Student: The target is small ribosomal subunit protein uS5 from Candidatus Beckwithbacteria bacterium.

Target sequence: MNPKGQQRRNQDPHQKPEEKEFDEKIIQIKRVSKKTKGGNNISFTSLVVIGDHKGKAGIGFSKAPDVLNSIRKSVKKGKKNMVSIDLVGANTIAHQVYHKRGAAVVLLKPAPEGTGVIAGGPVRAVVEAFGVQNIVTKCMGTANKASNVYATFEALAQLKKVKVTKPTEAKPEKKAEIKKPVATKPVFKKEIKKTVKKEIKQKTK

Starting binder sequence: DDEDEEDADEFEEELEELLRLYEIFEEILNQMLDDNFRDGGSEEEREIIEDIAKQFEQDFEKQIKKLRRRFKKKS

Co-folded model of the target and the binder:
Amino acid sequence: MNPKGQQRRNQDPHQKPEEKEFDEKIIQIKRVSKKTKGGNNISFTSLVVIGDHKGKAGIGFSKAPDVLNSIRKSVKKGKKNMVSIDLVGANTIAHQVYHKRGAAVVLLKPAPEGTGVIAGGPVRAVVEAFGVQNIVTKCMGTANKASNVYATFEALAQLKKVKVTKPTEAKPEKKAEIKKPVATKPVFKKEIKKTVKKEIKQKTK
Amino acid sequence: DDEDEEDADEFEEELEELLRLYEIFEEILNQMLDDNFRDGGSEEEREIIEDIAKQFEQDFEKQIKKLRRRFKKKS
Repeated sequence: MNPKGQQRRNQDPHQKPEEKEFDEKIIQIKRVSKKTKGGNNISFTSLVVIGDHKGKAGIGFSKAPDVLNSIRKSVKKGKKNMVSIDLVGANTIAHQVYHKRGAAVVLLKPAPEGTGVIAGGPVRAVVEAFGVQNIVTKCMGTANKASNVYATFEALAQLKKVKVTKPTEAKPEKKAEIKKPVATKPVFKKEIKKTVKKEIKQKTK
Repeated sequence: DDEDEEDADEFEEELEELLRLYEIFEEILNQMLDDNFRDGGSEEEREIIEDIAKQFEQDFEKQIKKLRRRFKKKS
């Protein structure tokens, strides 16, 4: 093993830390069956919202033969298609937005400090990815998760064309998820955690 | 040897990526299961959710194996 060549191989450390400022959230995973000449082909789609909680967010949608790669592709696409908006006041939006996309209808209203995010799950994921801390939202059309995510993202993207006031500070709110154990959940979770604990243990010894 | 330390950093970063993907998948899996229970527990939907989970687990294990082989060869 030649140490000199390996040190020069590590001249690109820029890949390490910058990507960890984005948080990812999966909105939807679907199994898709397509009839072909050789039989049914199964693939998976994923819809992912990515954001820095500082006014920048993106959406990625991809299809792949396996679940993990569909997620990776969606994350990659979301990172390449980011939109920046300027938050105003107490990390809210500059003005009310009413937006219609197909059957999805969303209304986003600015809100004062202390209001928090008043949104359903899919809409909540989008506004939080942008770092919005105070907003009131309403979905008045379809309940479809993907449609509402796209509609909300497009509604917020309209704000990038408006003269904006710089946000005072970005205060991303850490979300407390419902992390209660569910006895009826699949057991894959336990087996994977066991494998990961093993690898960490080897690393730290 | 600094080169071994750099490889250990790469291992940790790739493992951290996989752990992050597992975490966000766990979140959506829980959401899909909760939604299915709220919608009356459709057996067909539950089977699809379980298939998605099984496929993710298989893919995740392949990636862990691949990562382990890479670092075993370097150690």

Tutor: Every structure and outcome here is a computed prediction, not a measurement from an assay.

Student: What does E3P/L18A/F60G/E61K do to binding?

Tutor: It greatly weakens predicted binding, so the starting design remains the incumbent, our best so far. Binder Phe60 rests against target Ile192 and Val196, whereas glycine only grazes Leu68 and Ile192. Binder Lys61 reaches target Ile192, but Ala18 loses leucine's light contacts. Lost hydrophobic bulk and a helix loosened by glycine are plausible causes.

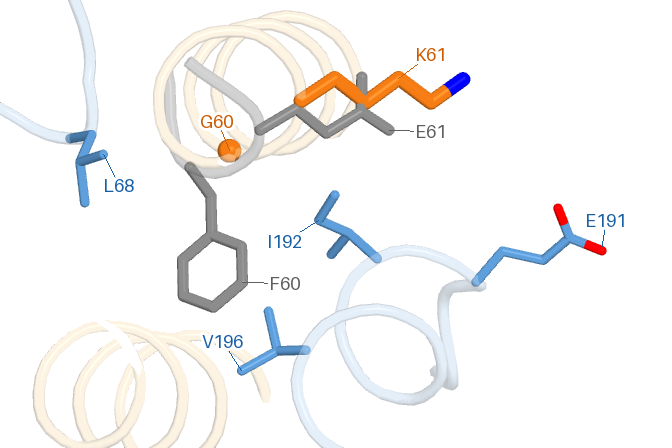
Binder edits F60G/E61K near target Leu68, Ile192 and Val196, with old side chains gray, new ones orange and target residues blue. In every panel, a dashed line is a polar contact in that particular model; the text counts only contacts that most of the models share.

Student: What would you expect from A8N/I28V/D35N/E61Q?

Tutor: Expect roughly unchanged binding, so the incumbent stays. The pose moves, but the smaller binder Val28 still meets target Ile26 and Ile29. Binder Asn35 gives up aspartate's salt bridge to target Lys145, which suggests that pairing is dispensable.

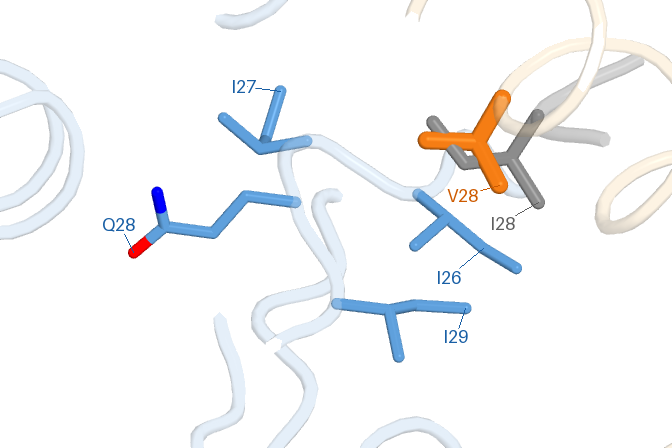
Binder edit I28V beside target Ile26 and Ile29.

Student: I'm deciding whether to order E6K/I24L/Q31E/E57Q. Does it bind better or worse than the incumbent?

Tutor: Neither; it is predicted to be about the same and is not kept. Binder Leu24, like isoleucine, lies against target Glu24 and Ile26. Binder Glu31 gains a salt bridge to target Lys25, while Gln57 loses most of glutamate's contact with target Phe188 and Ile192. Gains and losses may cancel, or each may matter little.

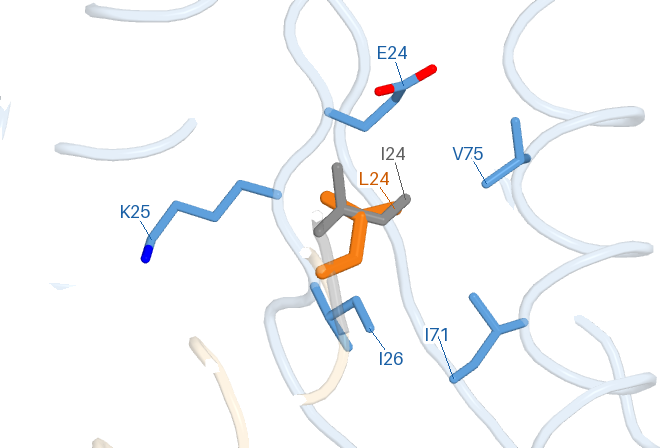
Binder edit I24L near target Glu24 and Ile26.

Student: Does L29F/E57N/E61S/K74M improve recognition of the target?

Tutor: No, predicted recognition is essentially unaffected, and the incumbent stands. In a shifted pose, binder positions 29 and 57 both let go of target Phe188, and 57 also leaves Ile192. Those contacts appear expendable. Binder positions 61 and 74 make no lasting contact before or after.

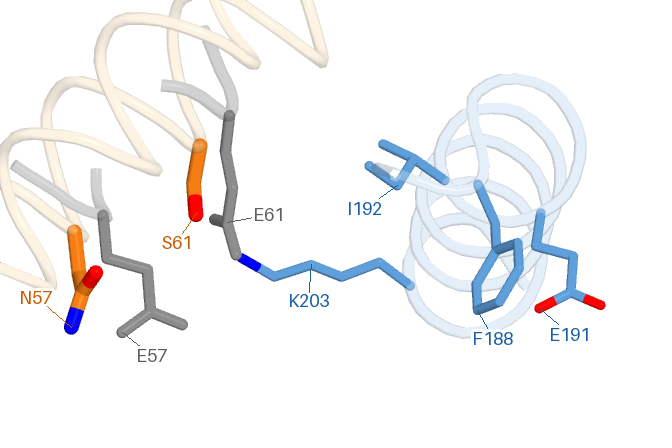
Binder edits E57N/E61S with target Phe188, Glu191 and Ile192.

Student: Explain what L21V/D34N/I48L/A53I does to binding.

Tutor: It severely impairs predicted binding and is dropped. The variant cannot be placed reliably, so only the old contacts offer clues. Binder Leu21 sits against target Leu68 and Arg72; valine is shorter and less suited to a helix. Binder Asn34 also lacks the charge that pairs Asp34 with target Lys185. Either could contribute, as could the other edits.

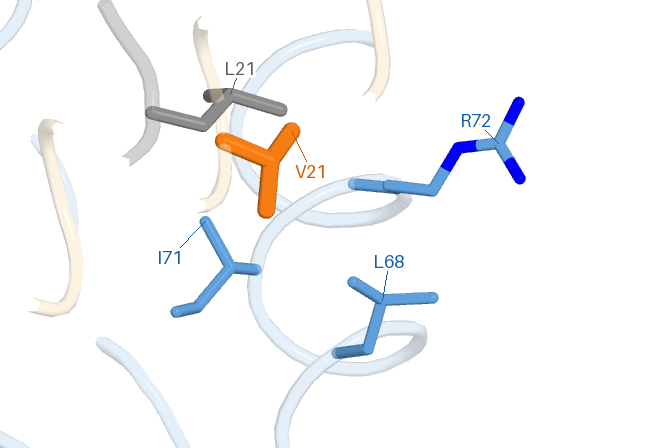
Binder edit L21V by target Leu68, Ile71 and Arg72.

Student: Tell me whether E6R/E17D/F25H/I28L gains or loses affinity.

Tutor: It loses a great deal of predicted affinity, with no dependable binding arrangement, and is discarded. Binder Phe25 spans target Ile29, Val67 and Phe188, a greasy surface that probably suits polar histidine poorly. Shortening binder Glu17 may also strain its salt bridge to target Arg72.

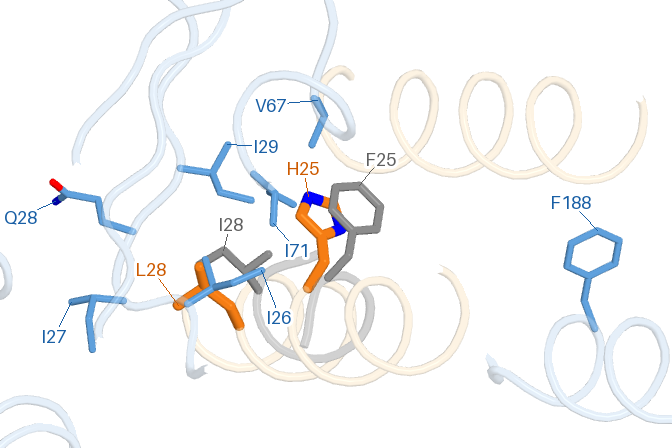
Binder edits F25H/I28L near target Ile26, Ile29, Val67 and Phe188.

Student: What does A8F/D9E/E13D/L19M do to binding?

Tutor: Nothing notable; predicted binding holds steady and the incumbent stays. As the pose shifts, binder position 19 trades target Val196 for Ile192, one hydrophobic partner for another along the same helix. The other three new side chains find no lasting partner.

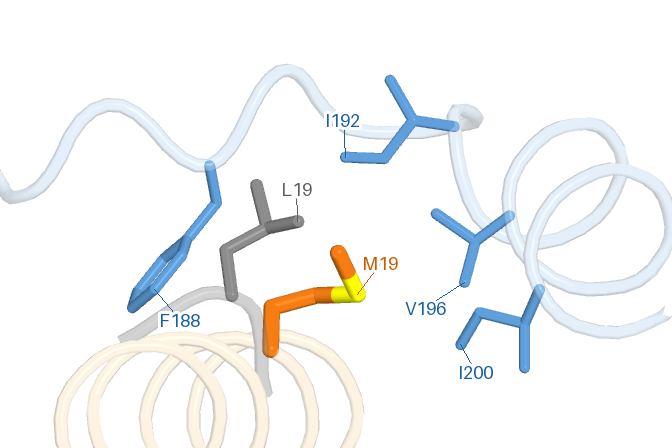
Binder edit L19M near target Ile192 and Val196.

Student: What would you expect from A8L/R20F/D34E/E57A?

Tutor: Expect much weaker binding, so we leave it behind. Binder Phe20 still touches target Glu24 but cannot form arginine's salt bridge, and binder Glu34 loses aspartate's bridge to target Lys185. Binder position 57 loses its contacts too, but that was tolerated with asparagine, making the broken bridges likelier suspects.

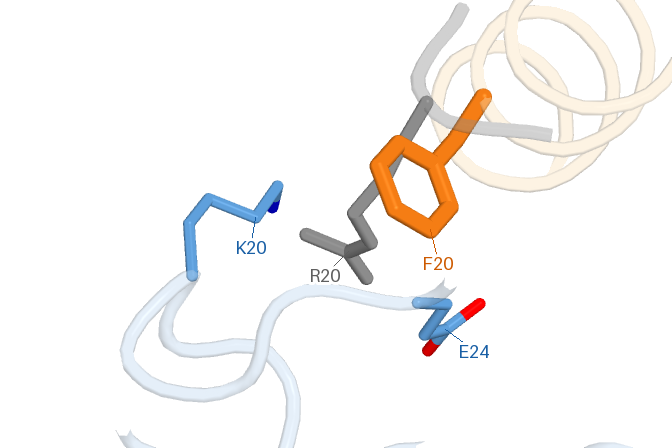
Binder edit R20F with target Lys20 and Glu24.

Student: Would F11K/L19I/I48K/R68L bind better or worse than the incumbent?

Tutor: Worse; predicted binding drops and it is not kept. Binder Lys11 loses phenylalanine's contacts with target Glu199 and Lys203. Binder Leu68 still touches target Glu199, but without arginine's salt bridge. Binder Ile19 moves from target Val196 to Lys193, and binder Lys48 leaves target Arg31, perhaps repelled by like charge. No single loss can be blamed.

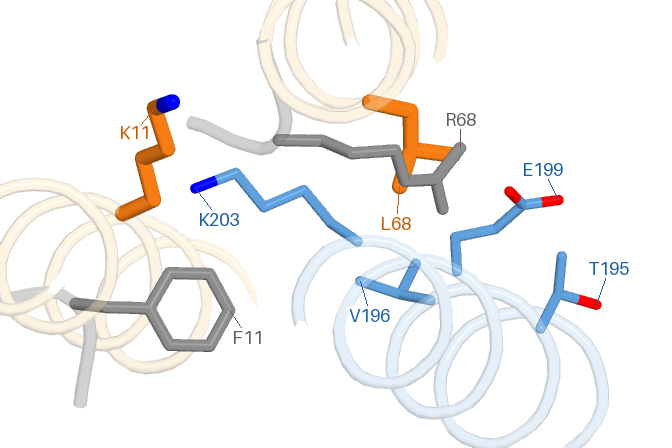
Binder edits F11K/R68L near target Val196, Glu199 and Lys203.

Student: Does L18W/R20Y/I52F/F56Y improve recognition?

Tutor: No, predicted recognition worsens sharply, no trustworthy pose emerges, and the incumbent remains. Binder Ile52 and Phe56 cover a hydrophobic patch formed by target Ile29, Phe44, Val67, Leu68 and Ile71. Extra bulk or a buried hydroxyl may fit badly there. Binder Arg20's charge is also gone again.

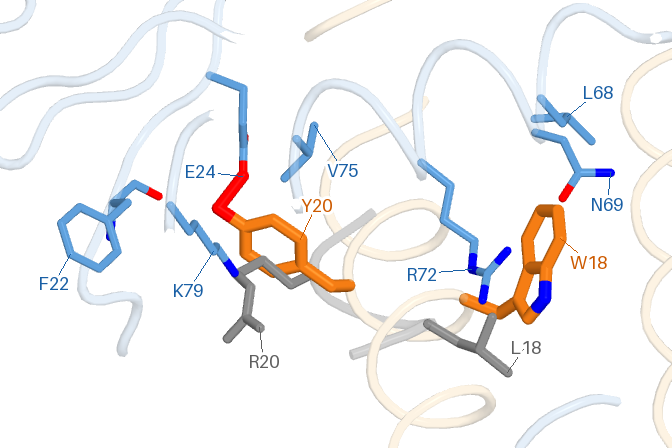
Binder edits L18W/R20Y near target Glu24, Leu68 and Arg72.

Student: Explain what E16Y/E17A/R20N/E26D does to binding.

Tutor: It badly impairs predicted binding, leaving the placement uncertain, and is set aside. Binder Glu17, Arg20 and Glu26 form salt bridges with target Arg72, Glu24 and Lys189, respectively. The edits remove two of those charges and shorten the third side chain, plausibly undoing the pairings that align the first helix.

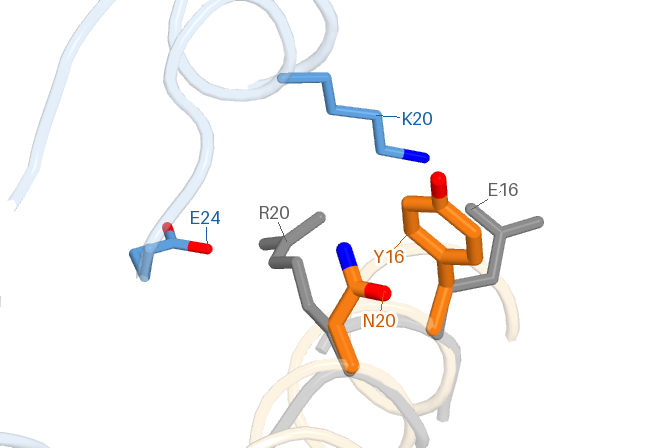
Binder edits E16Y/R20N overlaid on the incumbent's pose, with target Lys20 and Glu24.

Student: Does E13A/N30R/Q63D/R68I gain or lose affinity?

Tutor: Neither; predicted affinity is about unchanged and the incumbent holds. Binder Asp63 turns glutamine's hydrogen bond with target Arg72 into a salt bridge. Meanwhile binder Ile68 gives up arginine's bridge to target Glu199 and only brushes Ile200. One bridge may offset the other in the shifted pose.

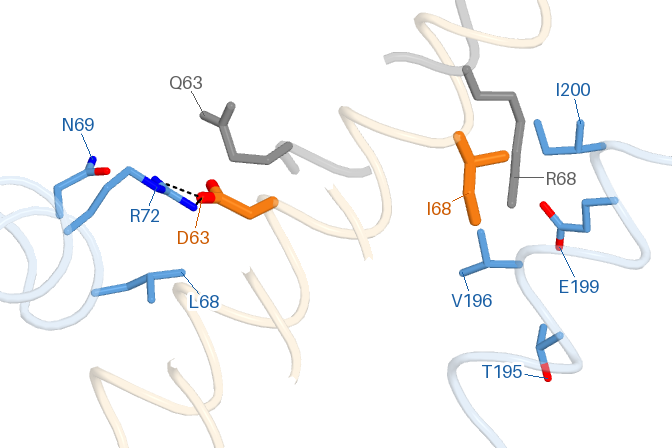
Binder edits Q63D/R68I with target Leu68, Arg72, Glu199 and Ile200.

Student: What does L21Q/I24N/L33E/E57I do to binding?

Tutor: It greatly weakens predicted binding, with no credible docking, so it is dropped. Binder Leu21 and Ile24 cover target Leu68 and Ile26, and Leu33 leans on target Lys185. All three become polar or charged. Burying polar groups without partners is costly, which could explain the drop.

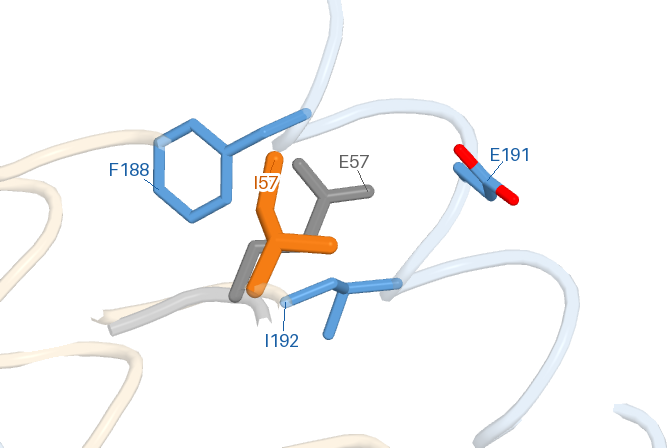
Binder edit E57I overlaid on the incumbent's pose, near target Phe188 and Ile192.

Student: What would you expect from L19Y/Y22R/I28F/Q31E?

Tutor: Expect stronger binding; this becomes the incumbent, with all four edits carried forward. Binder Phe28 extends isoleucine's contacts with target Ile26 and Ile29 to include Ile27 and Gln28, its broad ring lying along the strand. Binder Glu31 bridges to target Lys25. The pose shifts, binder Tyr19 meets target Ile192 instead of Val196, and binder Arg22 loses all of tyrosine's contacts.

Student: Which edit accounts for that?

Tutor: None is isolated. The Glu31 bridge appeared in an earlier step without a net gain, so Phe28's wider coverage is a reasonable candidate, but the new pose may matter as much.

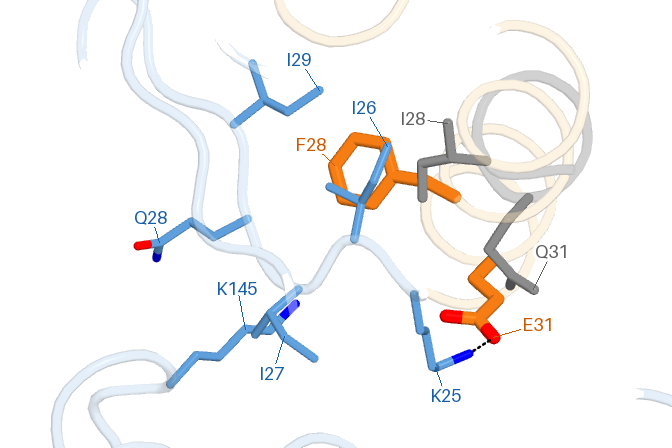
Binder edits I28F/Q31E along target Lys25 to Ile29.

Student: Would E27R/Q63E/R68I/K72R bind better or worse than this incumbent?

Tutor: Better; predicted binding improves and all four edits are kept. Binder positions 27 and 72 previously had no stable partner. Now binder Arg27 bridges to target Asp23 and hydrogen-bonds to the backbone of target Glu24, while binder Arg72 pairs with target Glu199 and Gln202, apparently replacing the bridge lost through R68I. Binder Glu63 keeps contact with target Leu68 and adds a hydrogen bond to Asn69 and a bridge to target Arg72, despite lying near the like-charged Asp66. The pose shifts again, and binder Asp51 loses its bridge to target Arg31, but the new pairings probably outweigh that.

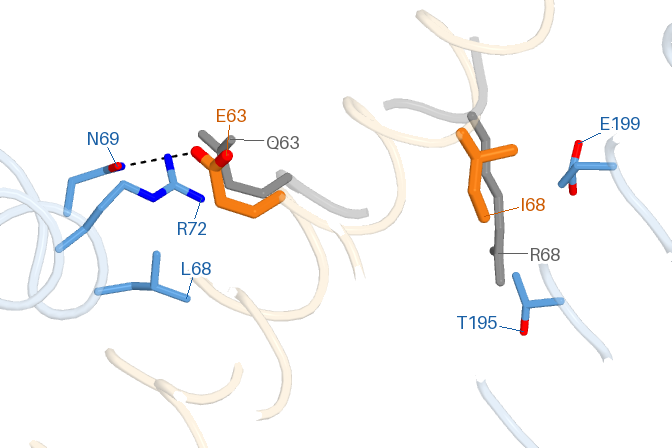
Binder edits Q63E/R68I near target Asn69, Arg72 and Glu199.

Student: Which design is best overall?

Tutor: The last incumbent, carrying L19Y/Y22R/E27R/I28F/Q31E/Q63E/R68I/K72R. It is predicted to bind better than the start, with a confidently modelled interface.

Final binder sequence: DDEDEEDADEFEEELEELYRLREIFERFLNEMLDDNFRDGGSEEEREIIEDIAKQFEQDFEKEIKKLIRRFRKKS

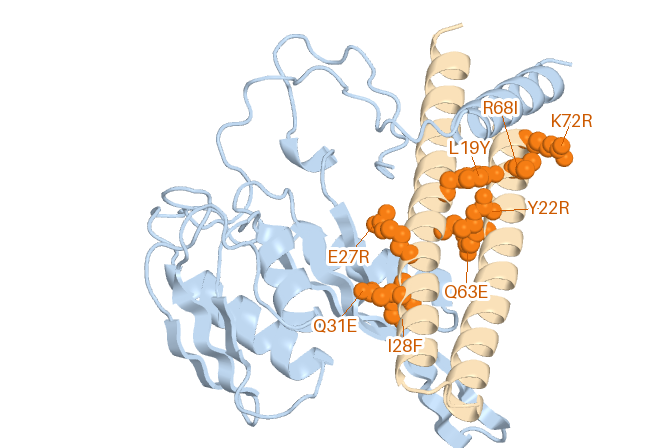
The final complex, with the target pale blue, the binder pale orange and side chains that differ from the start as orange spheres.

Student: What does this target want from a binder?

Tutor: The predictions favor a hydrophobic center, with binder Leu21, Ile24, Phe25, Phe28, Ile52, Phe56 and Phe60 covering target Ile26, Ile29, Val67, Leu68 and Ile71. Binder Phe11, Leu15, Tyr19 and Phe71 supply nonpolar surface along the target helix from Phe188 to Lys203.

Around these, they favor long, complementary charged side chains: binder glutamates at 17 and 63 for target Arg72 and at 31 for Lys25, and binder arginines at 20, 27 and 72 for target Glu24, Asp23 and Glu199.

They disfavor polar replacements at binder positions 21, 24 and 25, glycine at 60, extra bulk at 52 and 56, and losing Arg20. Since every step combines edits, these are patterns rather than proven effects of single residues.